# A two-sided view of a minibinder interface: edits against centrosomal protein of 44 kDa

The starting design was an 82-residue helical minibinder modelled against centrosomal protein of 44 kDa.

Target sequence: MATGDIKNNLRKLQSEIKLLKYPETADVAGLSKGVPTAFLPIYHYAFTQYSSAVAAKIAEMDIELFGKSDLRFMEAVYKILRDMFKYKPLISKDQFFSSGFAERKVIMTTEILGLIRAKKKELQPTPRGSTSLRVNSSMDSLNSVSFIRYCK

Starting design: NRRLIRYLRILIRIFRRYLRIIKRNKDERSRRYQYRSLRGFVLNLIDYIVEEFGYNNEVRRIMYEAFRREEDRVIRRLEREE

Binder helix 2 made most of the contacts. Its Y33 lay against target L40, P41 and H44, R36 formed a salt bridge with target E24, and S37, F41 and N44 hydrogen-bonded around target T48. Binder L45 and Y48 covered small target residues between S52 and A59, while helix 1 ran along target A59, E60 and the E64 to G67 loop.

All structures and binding effects here were computed and would need confirming by experiment. Each step edited the template, meaning the best binder up to that point.

## 1. R6->N/I46->W

The R6->N/I46->W variant was predicted to be a much weaker binder than the starting design. On helix 1, R6 had hydrogen-bonded to the backbone of target E60, whereas the shorter asparagine made no lasting contact. Position 46 stayed off the target as either residue. The binder moved, perhaps through the lost bond or the added bulk of tryptophan.

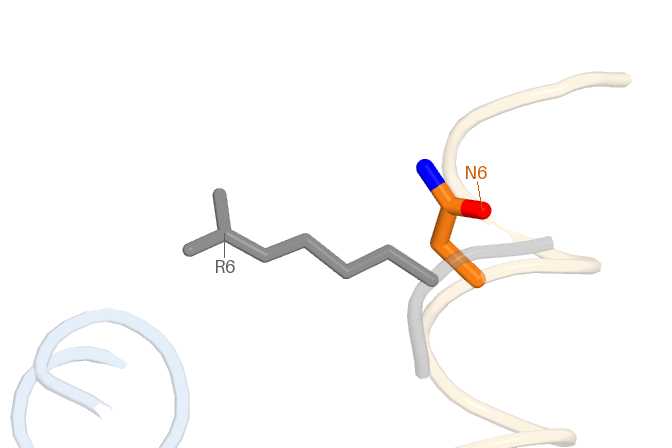
R6->N with the old binder overlaid on the new pose, old side chain gray and new orange; target residues, blue in these close-ups, are too distant to be drawn. In every panel, a dashed line is a polar contact in that particular model; some don't hold up in repeat predictions, and the text doesn't count them.

## 2. I21->V/Y33->F

Relative to the template, I21->V/Y33->F made a far poorer predicted binder. Valine kept the contact with target G67. Phenylalanine, lacking the tyrosine hydroxyl, still met target P41 and H44 but left L40. As the binder shifted, its S37 came off target H44 and its F41 lost a backbone hydrogen bond to target T48, so two small edits unsettled the middle of helix 2.

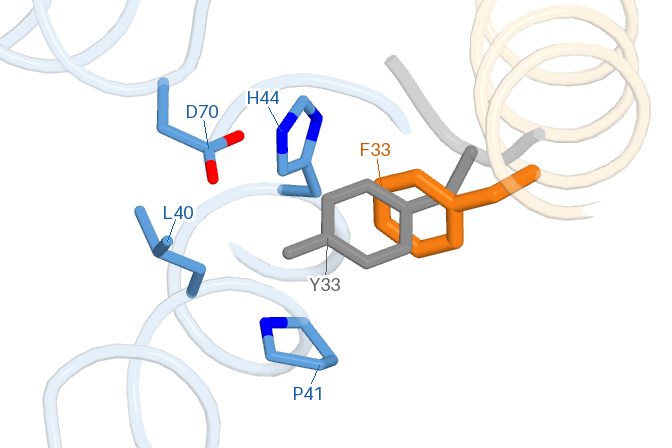
Y33->F with target L40, P41, H44 and D70.

## 3. R17->Y/F41->M

In the model, R17->Y/F41->M loosened binding. Position 17 was marginal before and after. The F41 ring had lain among target T48, A55 and F66, while methionine met F66 and S144 in a different binding arrangement. A flexible chain may fill that space less well than a flat ring.

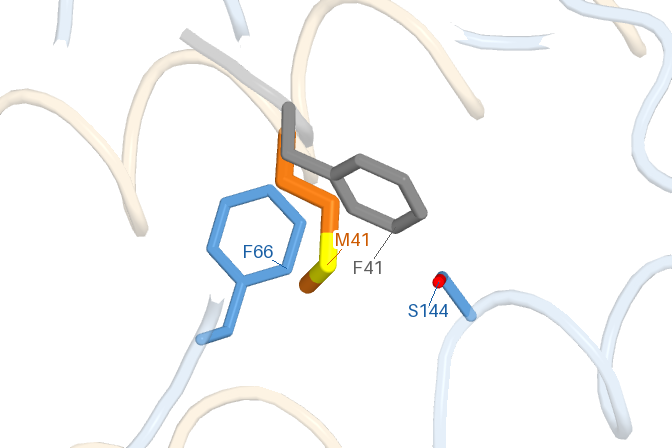
F41->M with target F66 and S144, the old binder overlaid on the new pose.

## 4. I10->R/S30->K

When evaluated, I10->R/S30->K helped predicted binding. On helix 2, S30 had only grazed target D70, and the longer, positive lysine formed a salt bridge with it. On helix 1, position 10 moved from target A59 to C151. Binder R6 and Y7 let go of target E60, and Y7 settled against target F147. Either the bridge or the reseated helix could explain the gain. This variant became the template.

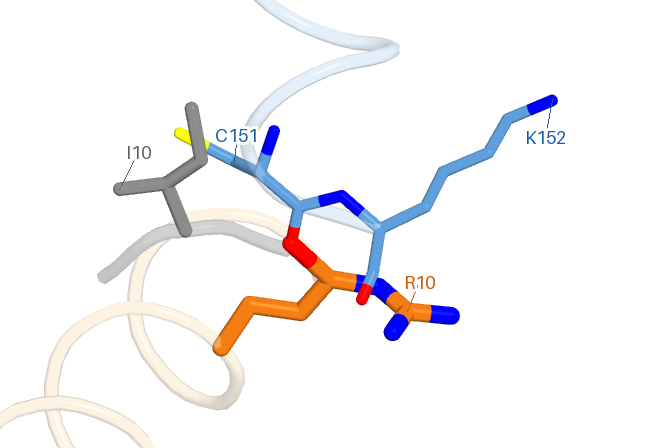
I10->R with target C151 and K152, the old binder overlaid on the new pose.

## 5. Y18->G/Y33->F

For predicted binding, Y18->G/Y33->F was very harmful. Y18 had hydrogen-bonded to target E64 and rested against F66. Glycine did neither, and it also tends to destabilize helices. The binder docked differently, with F33 keeping only target H44 from the patch that tyrosine had covered.

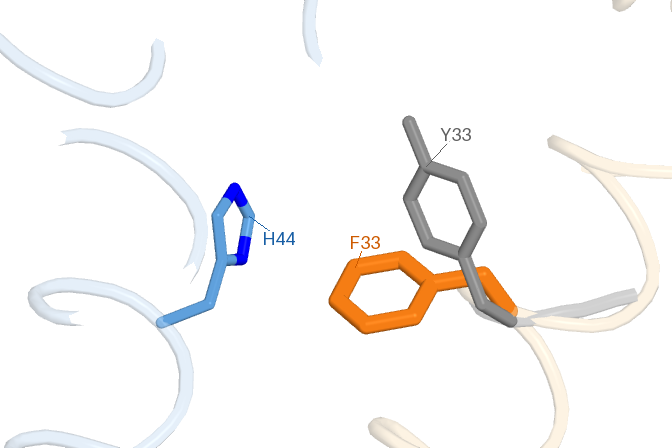
Y33->F with target H44, the old binder overlaid on the new pose.

## 6. G40->A/E51->D

Built from the template, the G40->A/E51->D variant was computed to be much weaker. G40 had skimmed target T48 and Q49, and the added methyl group met Q49. Position 51 made no lasting contact either way. The binder shifted, losing its contacts with target F147 and C151 and its S37 hydrogen bond to target H44. The helices may approach too closely here to admit a side chain.

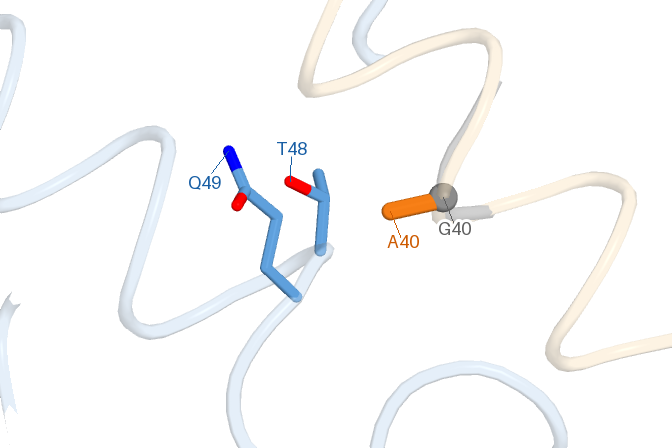
G40->A with target T48 and Q49, the old binder overlaid on the new pose.

## 7. Y7->E/N44->A

Y7->E/N44->A gave a far poorer predicted binder. Glutamate lost the contact that Y7 had made with the ring of target F147. Alanine still touched target S52 but could not replace the N44 amide's hydrogen bonds to the backbone of target T48 and Q49. Both helices thus lost a hold, and the binder moved.

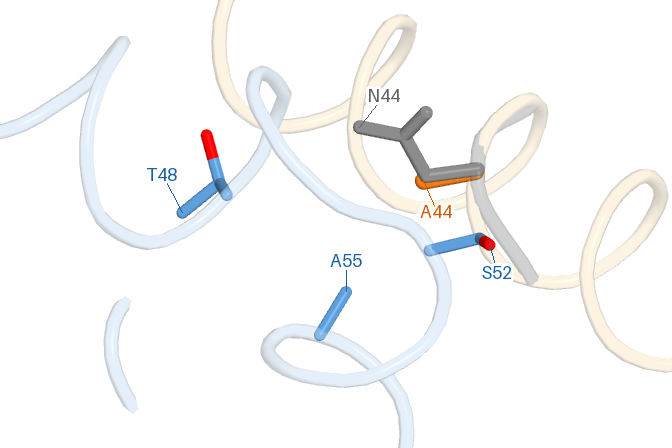
N44->A with target T48, S52 and A55, the old binder overlaid on the new pose.

## 8. R10->K/S37->D

Introduced into the template, R10->K/S37->D sharply loosened modelled binding, and no reliable complex emerged. R10 had touched target C151, and S37 had hydrogen-bonded to target H44 and T48. Lysine resembles arginine, so the likelier problem was forcing a charged carboxylate into the space of a small hydroxyl.

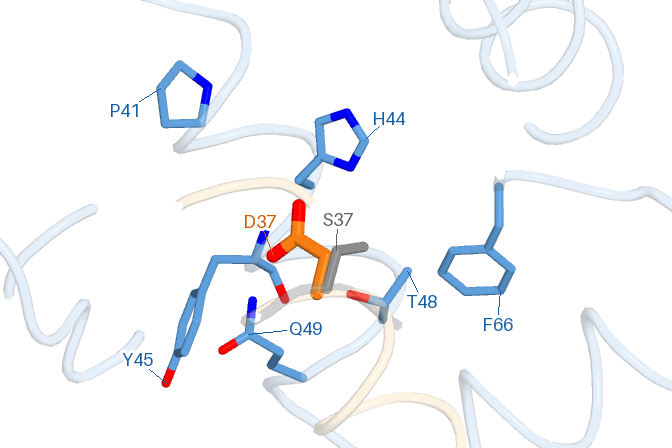
S37->D overlaid on the template's pose, with target P41, H44, Y45, T48, Q49 and F66.

## 9. Y33->K/R36->Y

On evaluation, Y33->K/R36->Y badly hurt predicted binding. The variant could not be placed with confidence, so its contacts were unknown. The edits removed the R36 salt bridge to target E24 and put a charge where Y33 had covered the largely nonpolar target L40 and P41. Either could have been costly.

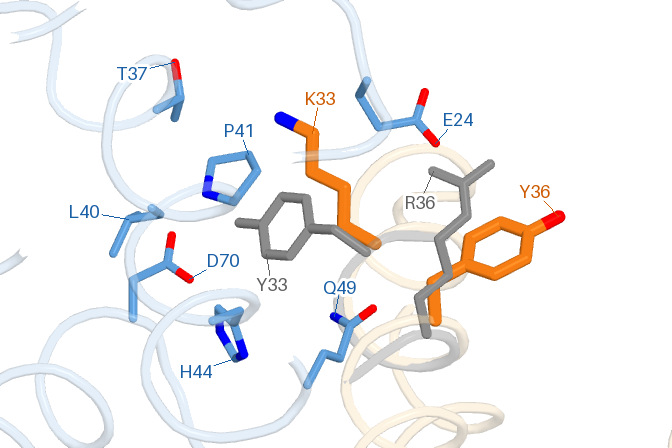
Y33->K/R36->Y overlaid on the template's pose, with target E24, T37, L40, P41, H44, Q49 and D70.

## 10. I5->E/Y33->W

For modelled binding, I5->E/Y33->W was strongly harmful. Position 5 stayed off the target, and tryptophan met target L40, P41 and H44 just as tyrosine had. The binder shifted and its R10 left target C151, but the contacts did little to explain so large a drop.

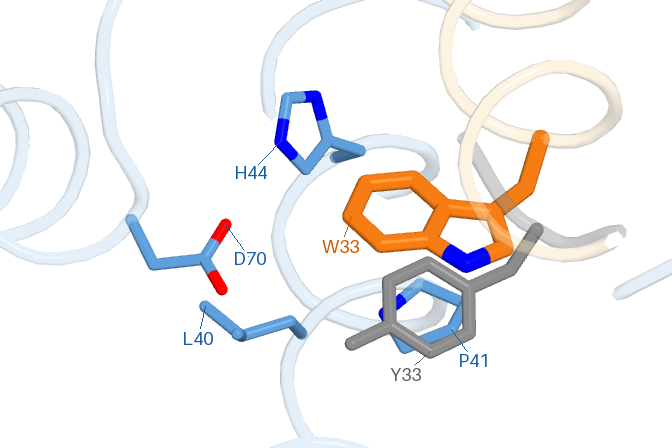
Y33->W with target L40, P41, H44 and D70.

## 11. R10->M/F41->I

The R10->M/F41->I variant was expected to be a much weaker binder, and its placement was uncertain. In the template, R10 touched target C151 and F41 spanned target T48, A55, A59 and F66. Branched isoleucine probably could not cover that surface. Both replacements of F41 had now fared poorly, though each came with a second edit.

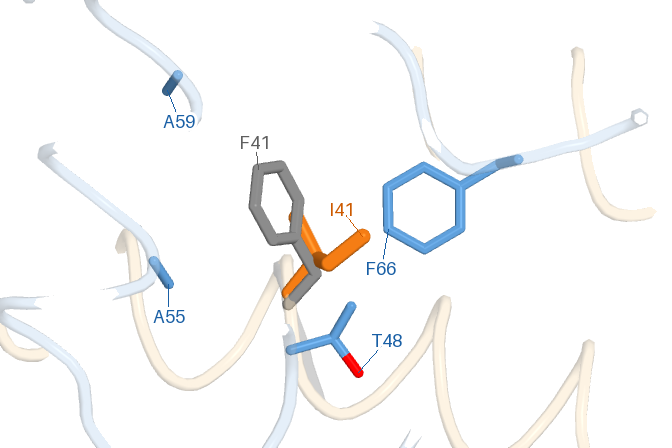
F41->I overlaid on the template's pose, with target T48, A55, A59 and F66.

## 12. R10->K/I21->P

Relative to the template, R10->K/I21->P made a roughly equivalent predicted binder. Lysine kept target C151 and added I148. Proline, although usually disruptive in a helix, retained the contact with target G67. The tolerance of lysine here pointed further toward S37->D as the trouble in step 8. The template was unchanged.

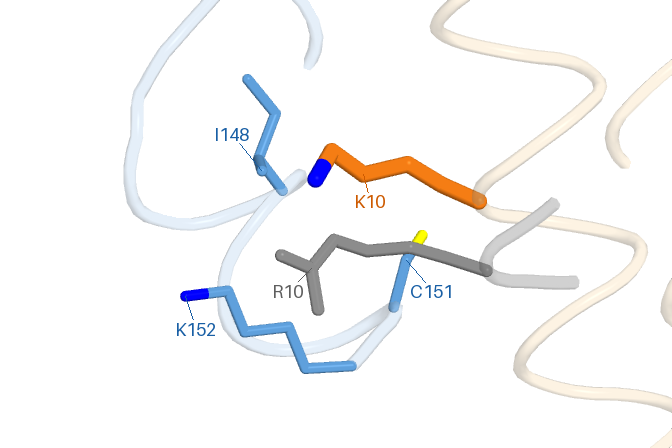
R10->K with target I148, C151 and K152.

## 13. Q34->E/N56->S

In the model, Q34->E/N56->S tightened binding. Q34 had only brushed target H44, K68 and D70. Glutamate rested against H44 and hydrogen-bonded to the backbone of target G67, a role suited to a carboxylate. The target loop also gained contacts from binder Y18, K30 and S37, at E64, the K68 backbone and F66 respectively. Binder loop position 56 stayed off the target, making E34 the likelier contributor. Both edits were carried into the new template.

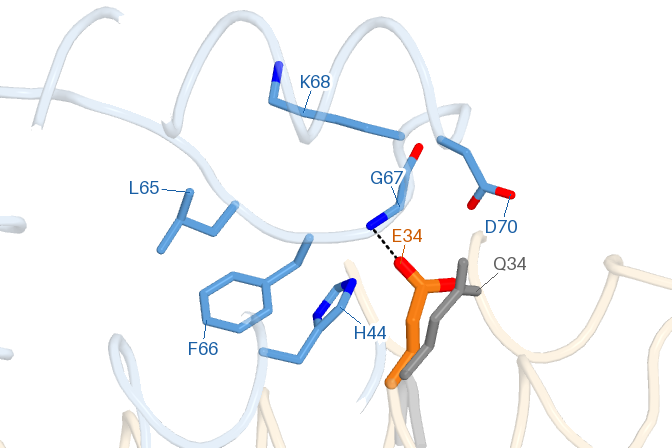
Q34->E with target H44, L65, F66, G67, K68 and D70.

## 14. Y18->G/Y33->F

Evaluated on the new template, Y18->G/Y33->F greatly hurt predicted binding, leaving no dependable model of the complex. Y18 had held target E64 and F66, and Y33 had covered target P41 and H44. The extra loop contacts from step 13 apparently could not compensate for this pair of edits.

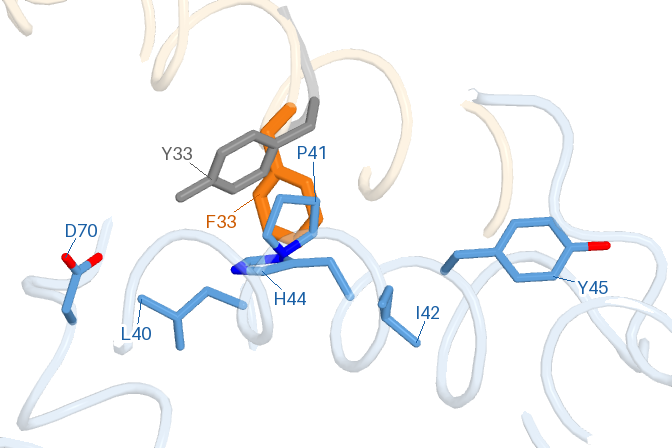
Y33->F overlaid on the template's pose, with target L40, P41, I42, H44, Y45 and D70.

## 15. Y33->W/I49->W

For computed binding, Y33->W/I49->W was very harmful. W33 added target L40 to the P41 and H44 contacts, while position 49 remained peripheral. The binder shifted, its R29 lost a hydrogen bond to the backbone of target T37, and its E34 came off target H44. The extra bulk may have displaced these neighbors.

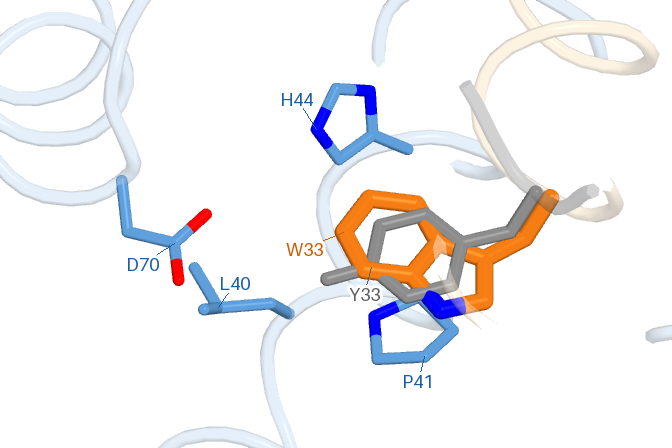
Y33->W with target L40, P41, H44 and D70.

## 16. Y33->I/E52->M

The Y33->I/E52->M variant was predicted to be neither stronger nor weaker than the template, which was kept. Isoleucine still met target P41 and H44, and position 52 lost only a glancing contact with target M139. Binder E34 left target H44, and binder S37 touched target T48 without its hydrogen bond. Position 33 thus seemed not to require a ring, and the earlier losses with phenylalanine and tryptophan may have owed much to their partner edits.

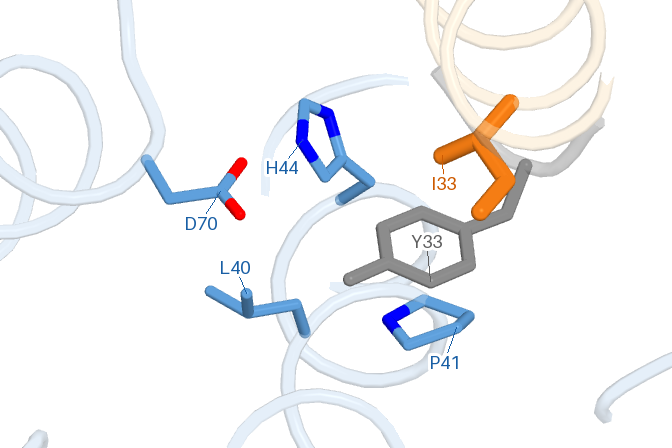
Y33->I with target L40, P41, H44 and D70.

## 17. R10->E/E34->K

Despite reversing two charges, R10->E/E34->K made an about equivalent predicted binder and was not carried forward. E10 only grazed target C151. K34 exchanged target H44 and G67 for a hydrogen bond to the K68 backbone and a salt bridge with D70, while binder K30 lost its own bond to K68. The target loop appeared to accept either charge at position 34, through different partners.

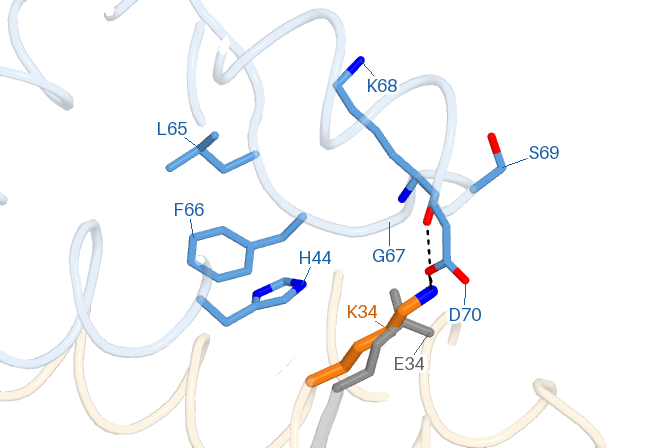
E34->K with target H44, L65, F66, G67, K68, S69 and D70.

## 18. I14->E/E51->S

Introduced into the template, I14->E/E51->S roughly preserved modelled binding. Position 14 moved from target Y150 to C151 and K152, whose positive charge may suit glutamate. Position 51 lost a faint contact with target S52. As the binder shifted, its F53 gained target M139 and its S37 lost target F66, changes that may have balanced out. The template stayed.

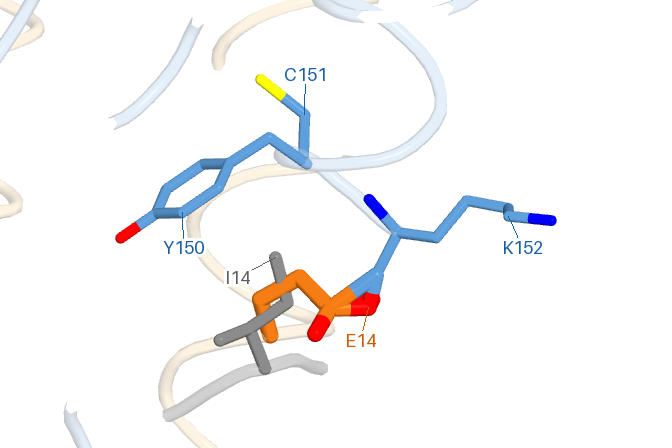
I14->E with target Y150, C151 and K152.

## 19. K30->R/L45->I

When evaluated, K30->R/L45->I severely hurt predicted binding. Arginine kept the bonds to target K68 and D70 and added a contact with S69. L45 had reached target A55, A56, A59 and F147, but isoleucine, which branches nearer the backbone, met only A56 and F147. The binder moved, and its E34 left target H44 and G67. A poorer fit at position 45 was plausible, though the larger arginine could also have dislodged E34.

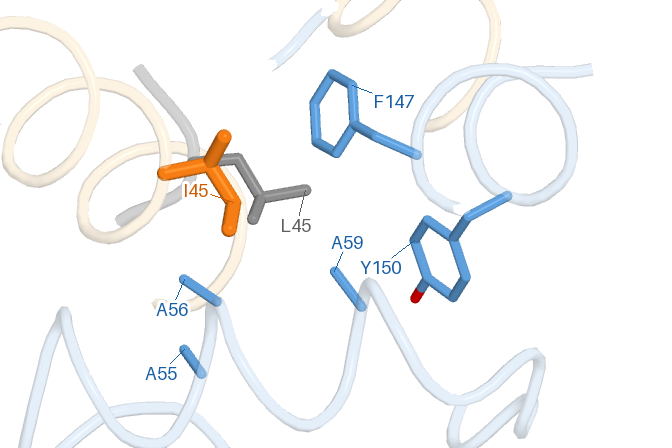
L45->I with target A55, A56, A59, F147 and Y150.

## The resulting design

The best design was the template from step 13, carrying I10->R/S30->K/Q34->E/N56->S. It had a confidently modelled interface and was predicted to bind far better than the starting design.

Final sequence: NRRLIRYLRRLIRIFRRYLRIIKRNKDERKRRYEYRSLRGFVLNLIDYIVEEFGYSNEVRRIMYEAFRREEDRVIRRLEREE

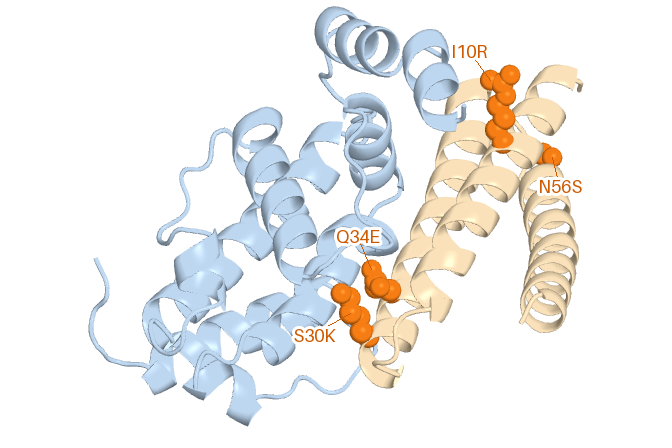
The whole final complex, target pale blue and binder pale orange, with side chains that differ from the start as orange spheres.

## What the predictions favored

Edits always came in pairs, so preferences at single positions remained inferences. The predictions favored a closely fitted helix 2. Binder F41 supplied a ring among target T48, A55, I58, A59 and F66, and binder L45 filled the surface between the target's alanines and F147. Around target T48 and Q49, the binder did best with small S37, minimal G40 and the hydrogen-bonding amide of N44.

Polar side chains were favored around this core: binder K30 for target D70, R36 for target E24, and glutamate or lysine at 34 for the target's G67 to D70 stretch. On helix 1, the best design kept Y18 against target E64 and F66, and Y7 against target F147. Tyrosine or isoleucine served at binder position 33, while positions 10 and 14 tolerated varied side chains.

The predictions argued against a charge at binder position 37, added bulk at 40, replacing F41 or L45, and stripping the side chains of Y18 or N44. Even conservative swaps near the middle of helix 2 accompanied large predicted losses.